Engineer: The target is the Holliday junction branch migration complex subunit RuvA, from an unclassified Rickettsiales bacterium.

Target sequence: MIVKLNGSLDFINDDSIHIEVNGVVYRVFISTKDFKNLSKVGEAIEINIHEILREDARYLFGFLSLDEKLIFEDLIKVQGVGGKMALNIIGSLDVDEIVRTVRENNTINFTKISGIGNKVSQRLINELKDKIDKGLYNIQEDNLGSKSESSIYNDLSSCLVNLGYQLKICEEVSRRVLNQNKDIRLEESIPIALKIIKTYQTKV

Starting antibody Fv, numbered sequentially along each chain: VH: QVQLVQSGAEVKKPGASVKVSCKASGYTFTNYTIHWVRQAPGQGLEWMGEIKPKNGKTNYNEKFKSRVTMTRDTSTSTVYMELSSLRSEDTAVYYCARQRRTGRLDLWGQGTTVTVSS VL: DIQMTQSPSSLSASVGDRVTITCRASQGIYNLLAWYQQKPGKAPKLLIYSAAFEATGVPSRFSGSGSGTDFTFTISSLQPEDIATYYCQQSLSNPYTFGQGTKLEIK

A model of the two together, with the target as the first chain:
Amino acid sequence: MIVKLNGSLDFINDDSIHIEVNGVVYRVFISTKDFKNLSKVGEAIEINIHEILREDARYLFGFLSLDEKLIFEDLIKVQGVGGKMALNIIGSLDVDEIVRTVRENNTINFTKISGIGNKVSQRLINELKDKIDKGLYNIQEDNLGSKSESSIYNDLSSCLVNLGYQLKICEEVSRRVLNQNKDIRLEESIPIALKIIKTYQTKV
Amino acid sequence: QVQLVQSGAEVKKPGASVKVSCKASGYTFTNYTIHWVRQAPGQGLEWMGEIKPKNGKTNYNEKFKSRVTMTRDTSTSTVYMELSSLRSEDTAVYYCARQRRTGRLDLWGQGTTVTVSS
Amino acid sequence: DIQMTQSPSSLSASVGDRVTITCRASQGIYNLLAWYQQKPGKAPKLLIYSAAFEATGVPSRFSGSGSGTDFTFTISSLQPEDIATYYCQQSLSNPYTFGQGTKLEIK
């Protein structure tokens, strides 16, 4: 099982690169965004590998970043997500954007990727949510503003659930409160959310 | 709080050099490439080059390669762009911008006006 | 060098109109295209990345599509605050060229 290649960049193709290691040349499929970060042909390259064995071939999927490889491995476990589709996700969205898409339950964001419909998008969100909540992926510090809003969102949603409201309604109300009230603190958000959520309960 | 703050406007004579600074705050400086983009009055955007703050590696537009030098100081989270042998056509607003891995410039400095006149 | 050609160079439209701007690359660039908005006297602002993904905080009326060489930016219902110049940029290879810009005016 090949897990990493240290060699020289031999050739660049449309969707793959060739890496020479001591006279042996490997074809490695990479994301479109990793093309920008490649060495020049003839220069040294180190790349993380995930190997998939199929009836018709062996496929080597390559990642310049270990965090991309780790999220790729979780993506391909989702029903309806193969290696090529997982590369398209990683090529279109940075790791922190994938994390945000899952945390915000943004099903539309994944459907912009060719071959991903509503069903696969929802499965991606459902199956990745637990791993993301456990902090299994690196999130860069430049999301501190998103982290602050996300922290209040989670705490407010939890407060409403603990008061006996349905999770789906709690999440919607929490999003509405934060959208309408920039820079709000948790203790300020609770009375506003309670006023709004009673409107939902009355109607349903 | 996540921002790029550039040095102030400069007036230079032809043949001089200018050095523009760009200070990053609110994020991990070494994690993102910084690009320099300029805009002459009434004109479009022109990419000049990029620098990786982690190792100082640069990648210049060939048009500027002989006259541009980009450097960084990781201790102050600051990038510098120096353009030498200034000409009147170098009169422009100079922007620094942070690149995400997907090739997008998601954070821009306020711009630095450089005027080259006799 | 990859040439990025925007069309039209300028555009006048009424509030509520659907506005479409195109960007053509001289060679395939996959989905490595971004759209920027620049208001007079301001730095550019990222609207769309990877051809079709809205940046954080971008109104839903802005959208992008395309891959390869042909890309489209759309404002579904033009608002007065959308007066700006719009640029595409490829991020595949040095120099990371911008389109020449499309100046959008109301009326």

Analyst: Every structure and binding change here is computed by a model assessing predicted interfaces, not measured.

Engineer: What happens with heavy R98S plus light Y30N, E54D and T56Y?

Analyst: Heavy R98 and light E54 form salt bridges with target D142 and K112. Light Y30 lies against target D14 and T32, and light T56 grazes target R100. The result is a large predicted loss, with no reliable pose. Removing a charge pair and an aromatic ring could both contribute.

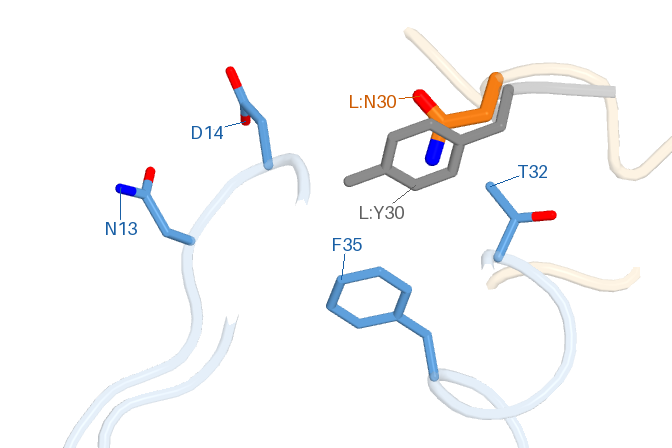
Light Y30N, overlaid on the earlier pose near target D14 and T32, with the old side chain gray, the new one orange and target residues blue. Each close-up shows one of several predicted models, with close polar atoms joined by dashes; the description keeps to bonds found in a majority of the models.

Engineer: And heavy G26S and N31I with light L32F and E54D?

Analyst: Heavy G26 has no lasting contact, and heavy N31 brushes target Q140. Light L32 rests on target T32, while light E54 pairs with target K112. Predicted binding is much weaker, and the placement is uncertain. Phenylalanine may be too bulky beside target T32, though the swaps can't be separated.

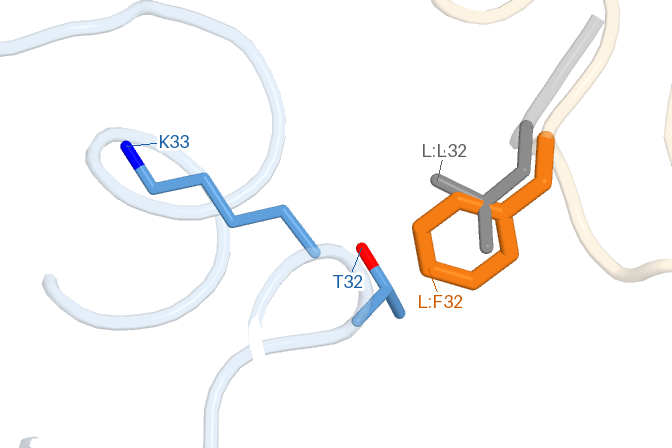
Light L32F, overlaid on the earlier pose beside target T32 and K33.

Engineer: What about heavy R100Y and R104H with light E54Q and S91W?

Analyst: Heavy R100 bridges to target D94 and D96, and heavy R104 to target D94 and E97. Light E54 pairs with target K112, and light S91 skims target K36. The modelled interaction gets weaker, without a dependable pose. Losing both arginines plausibly leaves that acidic patch short of a partner.

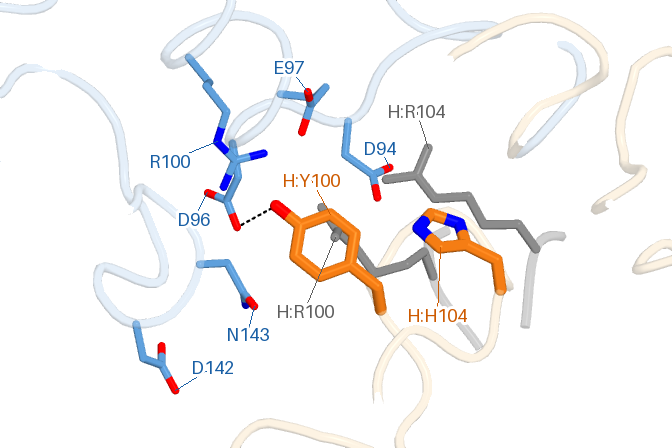
Heavy R100Y and R104H near target D94, D96 and E97.

Engineer: Suppose we take heavy R98N and light Y49N.

Analyst: Heavy R98 pairs with target D142. Light Y49, a framework residue, covers target L93 and hydrogen-bonds to target E97. This step is expected to reduce affinity. Its geometry is unresolved, but asparagine offers neither arginine's charge nor tyrosine's broad surface.

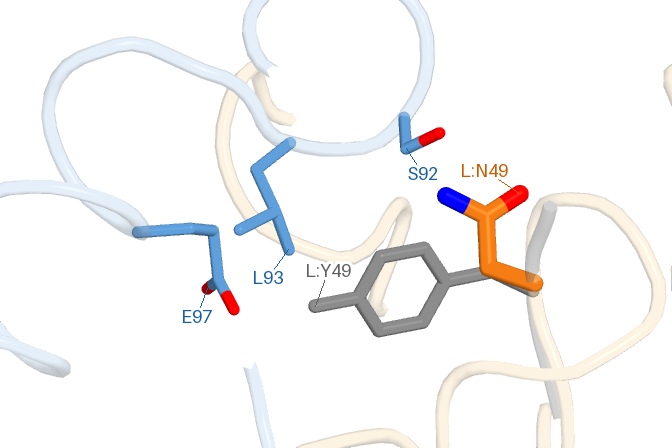
Light Y49N, overlaid on the earlier pose near target L93 and E97.

Engineer: How do heavy H35K and light F53N fare?

Analyst: Heavy H35 only just reaches target K36. Light F53, in CDR-L2, nestles among target S92, L93, N109, K112 and I113. They bring a large predicted loss. No trustworthy pose emerges, but I suspect the missing hydrophobic ring, repulsion between the new lysine and target K36, or both.

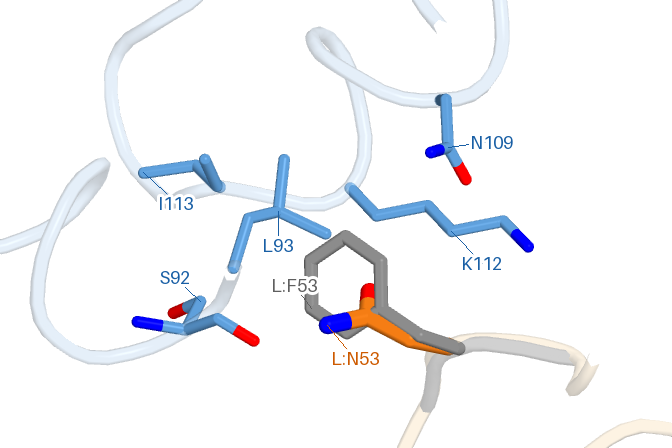
Light F53N, overlaid on the earlier pose among target L93, N109, K112 and I113.

Engineer: What does light Y30H do alongside light E54D?

Analyst: Light Y30 touches target T32 and D14, hydrogen-bonding to the latter's backbone, and light E54 pairs with target K112. Predicted binding is stronger, so this becomes the reference. Histidine lacks that hydrogen bond but keeps the packing and adds target F35, while aspartate preserves the salt bridge. Light S91 gains a backbone hydrogen bond to target K36; heavy Q99 loses its bond there, and heavy T102 stops leaning on target D94. The compact ring may fit well, but either swap could be responsible.

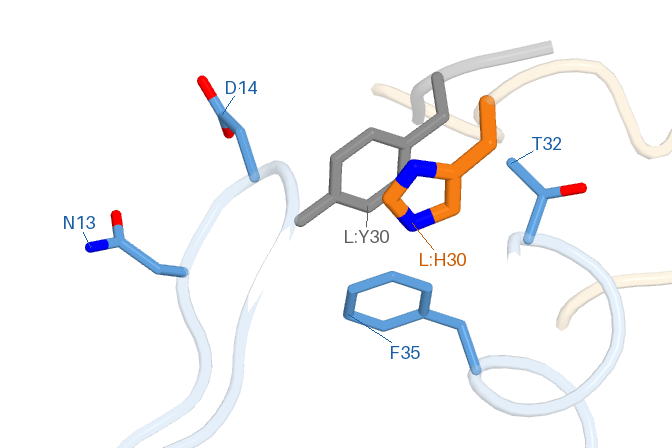
Light Y30H beside target D14, T32 and F35.

Engineer: From there, what about light S50Y and A52I?

Analyst: Light S50 sits against target S92 and hydrogen-bonds to its backbone, while light A52 grazes target K112. The modelled interaction gets far weaker, with no convincing pose. Larger side chains probably crowd this close approach.

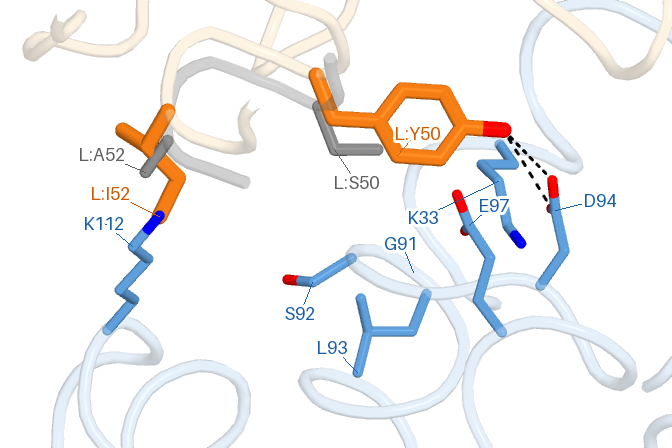
Light S50Y and A52I near target S92, L93 and K112.

Engineer: And light H30Y, D54E, T56D and S91R?

Analyst: On the light chain, H30 contacts target D14, T32 and F35, and D54 pairs with target K112. Light T56 brushes target E97 and R100, and light S91's backbone bonds to target K36. This is expected to reduce affinity sharply, and the pose is doubtful. The first two swaps merely restore starting residues, so suspicion falls on like charges: aspartate near target E97 and arginine near target K36.

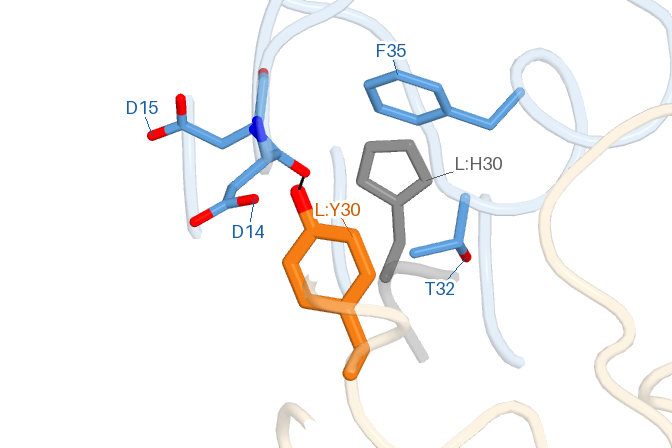
Light H30Y near target D14, T32 and F35.

Engineer: What if light Y49K accompanies light S50Y?

Analyst: Light Y49 covers target L93, and light S50 bonds to the backbone of target S92. Predicted binding is again much weaker, with no settled placement. Tyrosine may crowd target S92, and lysine is a poor substitute for a ring against leucine.

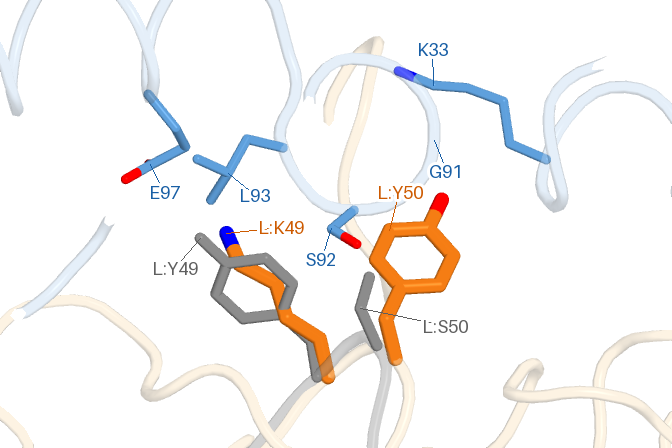
Light Y49K and S50Y, overlaid on the earlier pose near target S92, L93 and E97.

Engineer: Consider heavy T28Y and R100K with light L32N and L92V.

Analyst: Heavy T28 has no consistent partner, whereas heavy R100 bridges to target D94 and D96. Light L32 and L92 lie against target T32 and F35, respectively. The predicted loss is large and the geometry unreliable. Lysine may span the acids less well than arginine, and replacing the leucines may thin the packing.

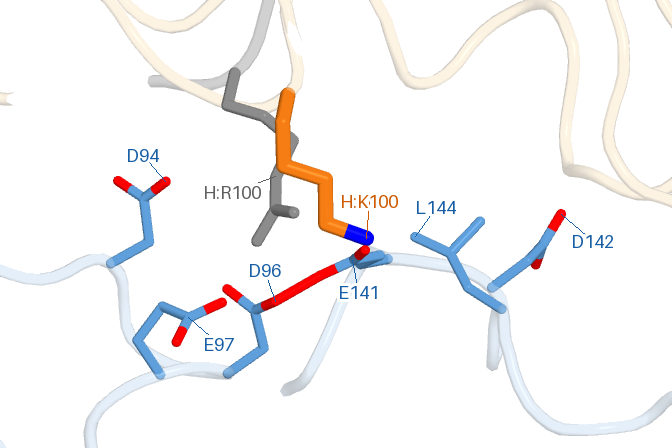
Heavy R100K, overlaid on the earlier pose near target D94 and D96.

Engineer: How about heavy R104H with light I29V?

Analyst: Heavy R104 forms salt bridges with target D94 and E97, and light I29 has no regular contact. The pair gives a predicted gain and becomes the reference. Histidine only skims target E97, valine still has no partner, and heavy R101 gains a backbone hydrogen bond to target D94. The contacts don't really explain the gain, but those salt bridges appear dispensable.

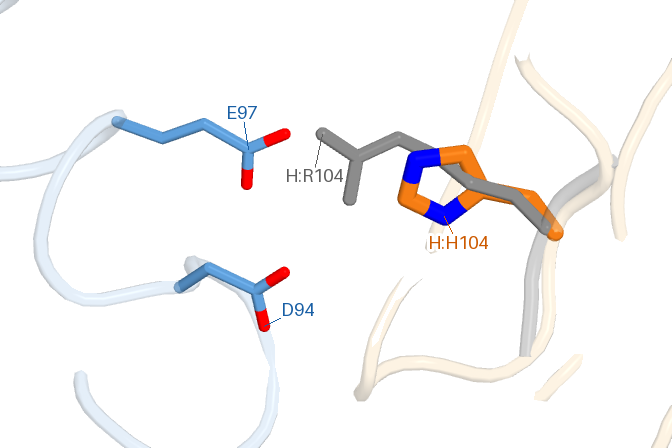
Heavy R104H beside target D94 and E97.

Engineer: What comes of light L32F and S50L?

Analyst: Light L32 now rests on target T32 and K33, and light S50 still bonds to target S92. The modelled interaction gets much weaker, leaving no credible pose. Both swaps add bulk where space seems limited, and leucine also lacks serine's hydroxyl.

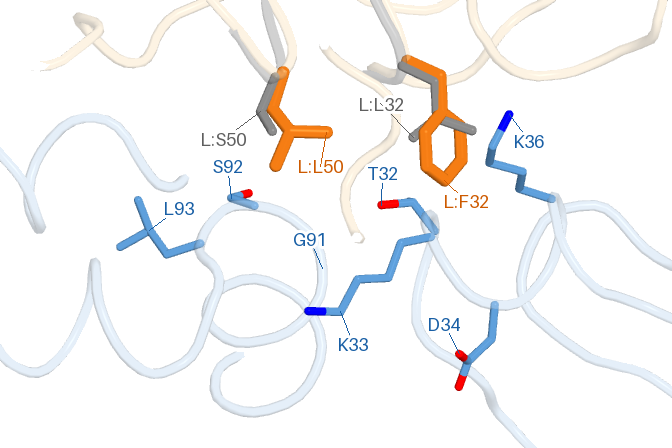
Light L32F and S50L, overlaid on the earlier pose near target T32, K33 and S92.

Engineer: And heavy N31S with light H30Y?

Analyst: Heavy N31 hydrogen-bonds to target Q140, and light H30 touches target T32 and F35. Predicted binding is about the same, so the reference stays. Serine brushes target E141 and D142, while tyrosine keeps histidine's contacts and adds target D14. Heavy T28 and Y32 release target D142, and light T56 loses a hydrogen bond to target R100. Either ring seems acceptable at light 30.

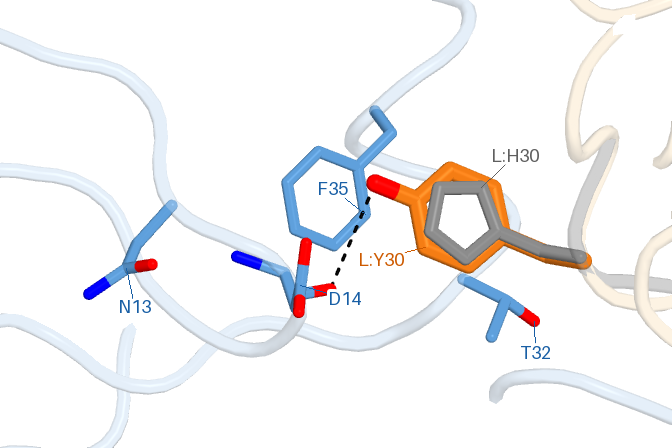
Light H30Y beside target D14, T32 and F35.

Engineer: What about heavy R101H and H104Y with light H30R and L32F?

Analyst: Heavy R101 pairs with target E68 and hydrogen-bonds to target S65 and D94, but sits near the like charge of target K33. Heavy H104 grazes target E97. Light H30 contacts target T32 and F35, and light L32 target T32 and K33. There is a large predicted loss, with an uncertain pose. Light L32F recurs in such losses, suggesting crowding, though it never appears alone.

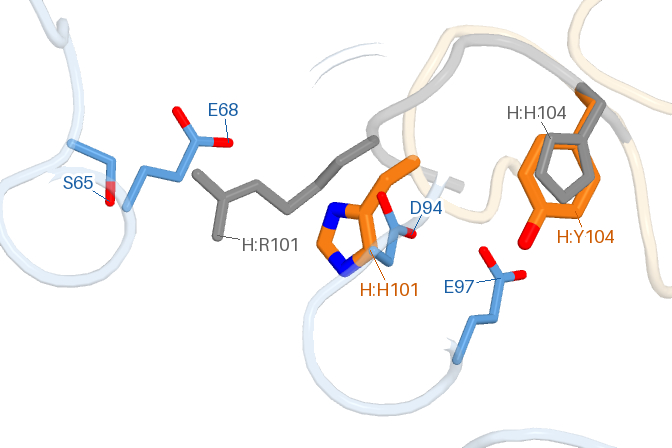
Heavy R101H and H104Y, overlaid on the earlier pose near target S65, E68, D94 and E97.

Engineer: Suppose heavy N31S comes with heavy H104K.

Analyst: Heavy N31 bonds to target Q140, and heavy H104 makes only glancing contact with target E97. Expected affinity is essentially unchanged, and the reference stands. The pose shifts, with serine keeping the hydrogen bond and lysine pairing with target E97. Heavy R101 and T102 gain interactions with target D34 and D94, respectively, while heavy Y27, T28 and Y32 leave target D142. These changes may cancel out.

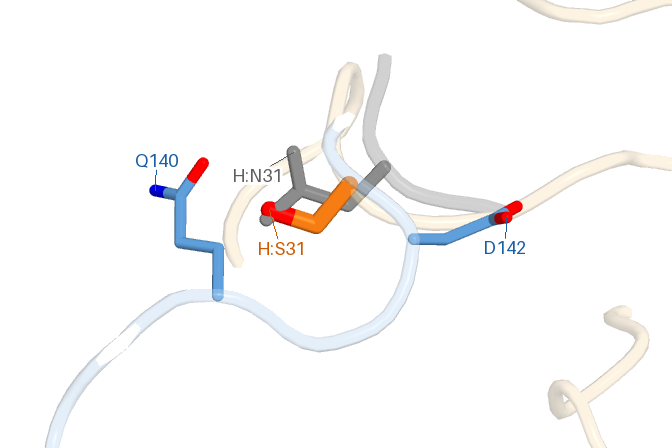
Heavy N31S near target Q140 and D142.

Engineer: What do heavy Q99E, R101H and G103N do with light N94D?

Analyst: Heavy Q99 and G103 just reach target K36, and light N94 has no stable contact. Heavy R101 engages target S65, E68 and D94, close to target K33. This step is expected to enhance affinity and becomes the reference.

In a shifted pose, heavy E99 and the existing heavy E50 both form salt bridges with target K36, which light D94 brushes. Heavy H101's backbone bonds to target K33, and heavy N103 lies against that lysine and bonds to its backbone. Heavy K52 bonds to target N37, despite approaching target K36, while heavy Y27, T28 and Y32 release target D142. Better charge matching around the target's lysines is a likely reason, though no swap is isolated.

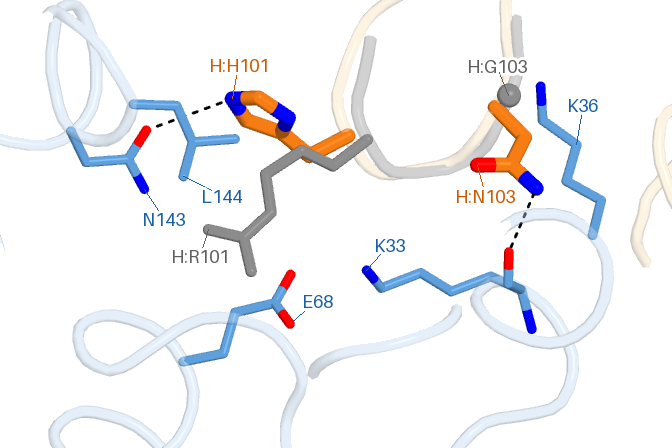
Heavy R101H and G103N near target K33, K36 and E68, with the old binder overlaid on the new pose.

Engineer: Which design comes out best overall?

Analyst: That last one, with a confidently modelled interface and much stronger predicted binding than the start. It carries heavy Q99E, R101H, G103N and R104H, and light I29V, Y30H, E54D and N94D.

Final sequence: VH: QVQLVQSGAEVKKPGASVKVSCKASGYTFTNYTIHWVRQAPGQGLEWMGEIKPKNGKTNYNEKFKSRVTMTRDTSTSTVYMELSSLRSEDTAVYYCARERHTNHLDLWGQGTTVTVSS VL: DIQMTQSPSSLSASVGDRVTITCRASQGVHNLLAWYQQKPGKAPKLLIYSAAFDATGVPSRFSGSGSGTDFTFTISSLQPEDIATYYCQQSLSDPYTFGQGTKLEIK

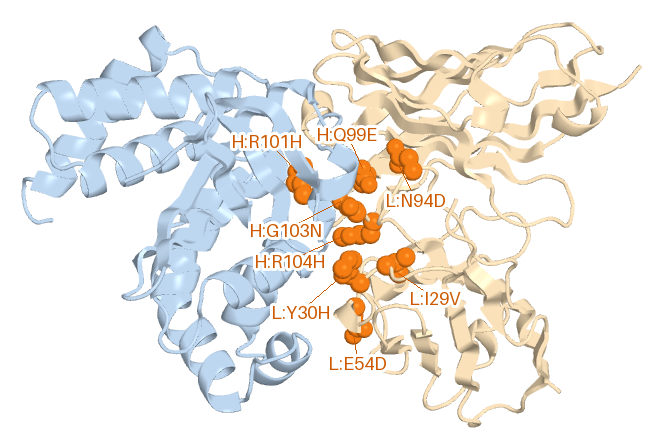
The final complex, with the target pale blue, the binder pale orange and side chains that differ from the start as orange spheres.

Engineer: So what does this target want from a binder?

Analyst: The predictions favor matching its charged patches. Target K36 suits acids at heavy 50 and 99, supported by light Y96. Target K33 takes hydrogen bonds from heavy H101's backbone and heavy N103, and target D94 and D96 suit arginine at heavy 100. Salt bridges from heavy 104 and the CDR-H1 contacts with target D142 look optional.

Around target S92, L93 and I113, they favor aromatic rings at light 49 and 53 with a small serine at light 50. Near target T32, they favor leucine at light 32 and histidine or tyrosine at light 30.

They argue against extra bulk at light 32 or 50, losing the rings at light 49 and 53, replacing heavy R100, and adding positive charge near target K36. Since swaps always come in groups, each of these preferences is an inference.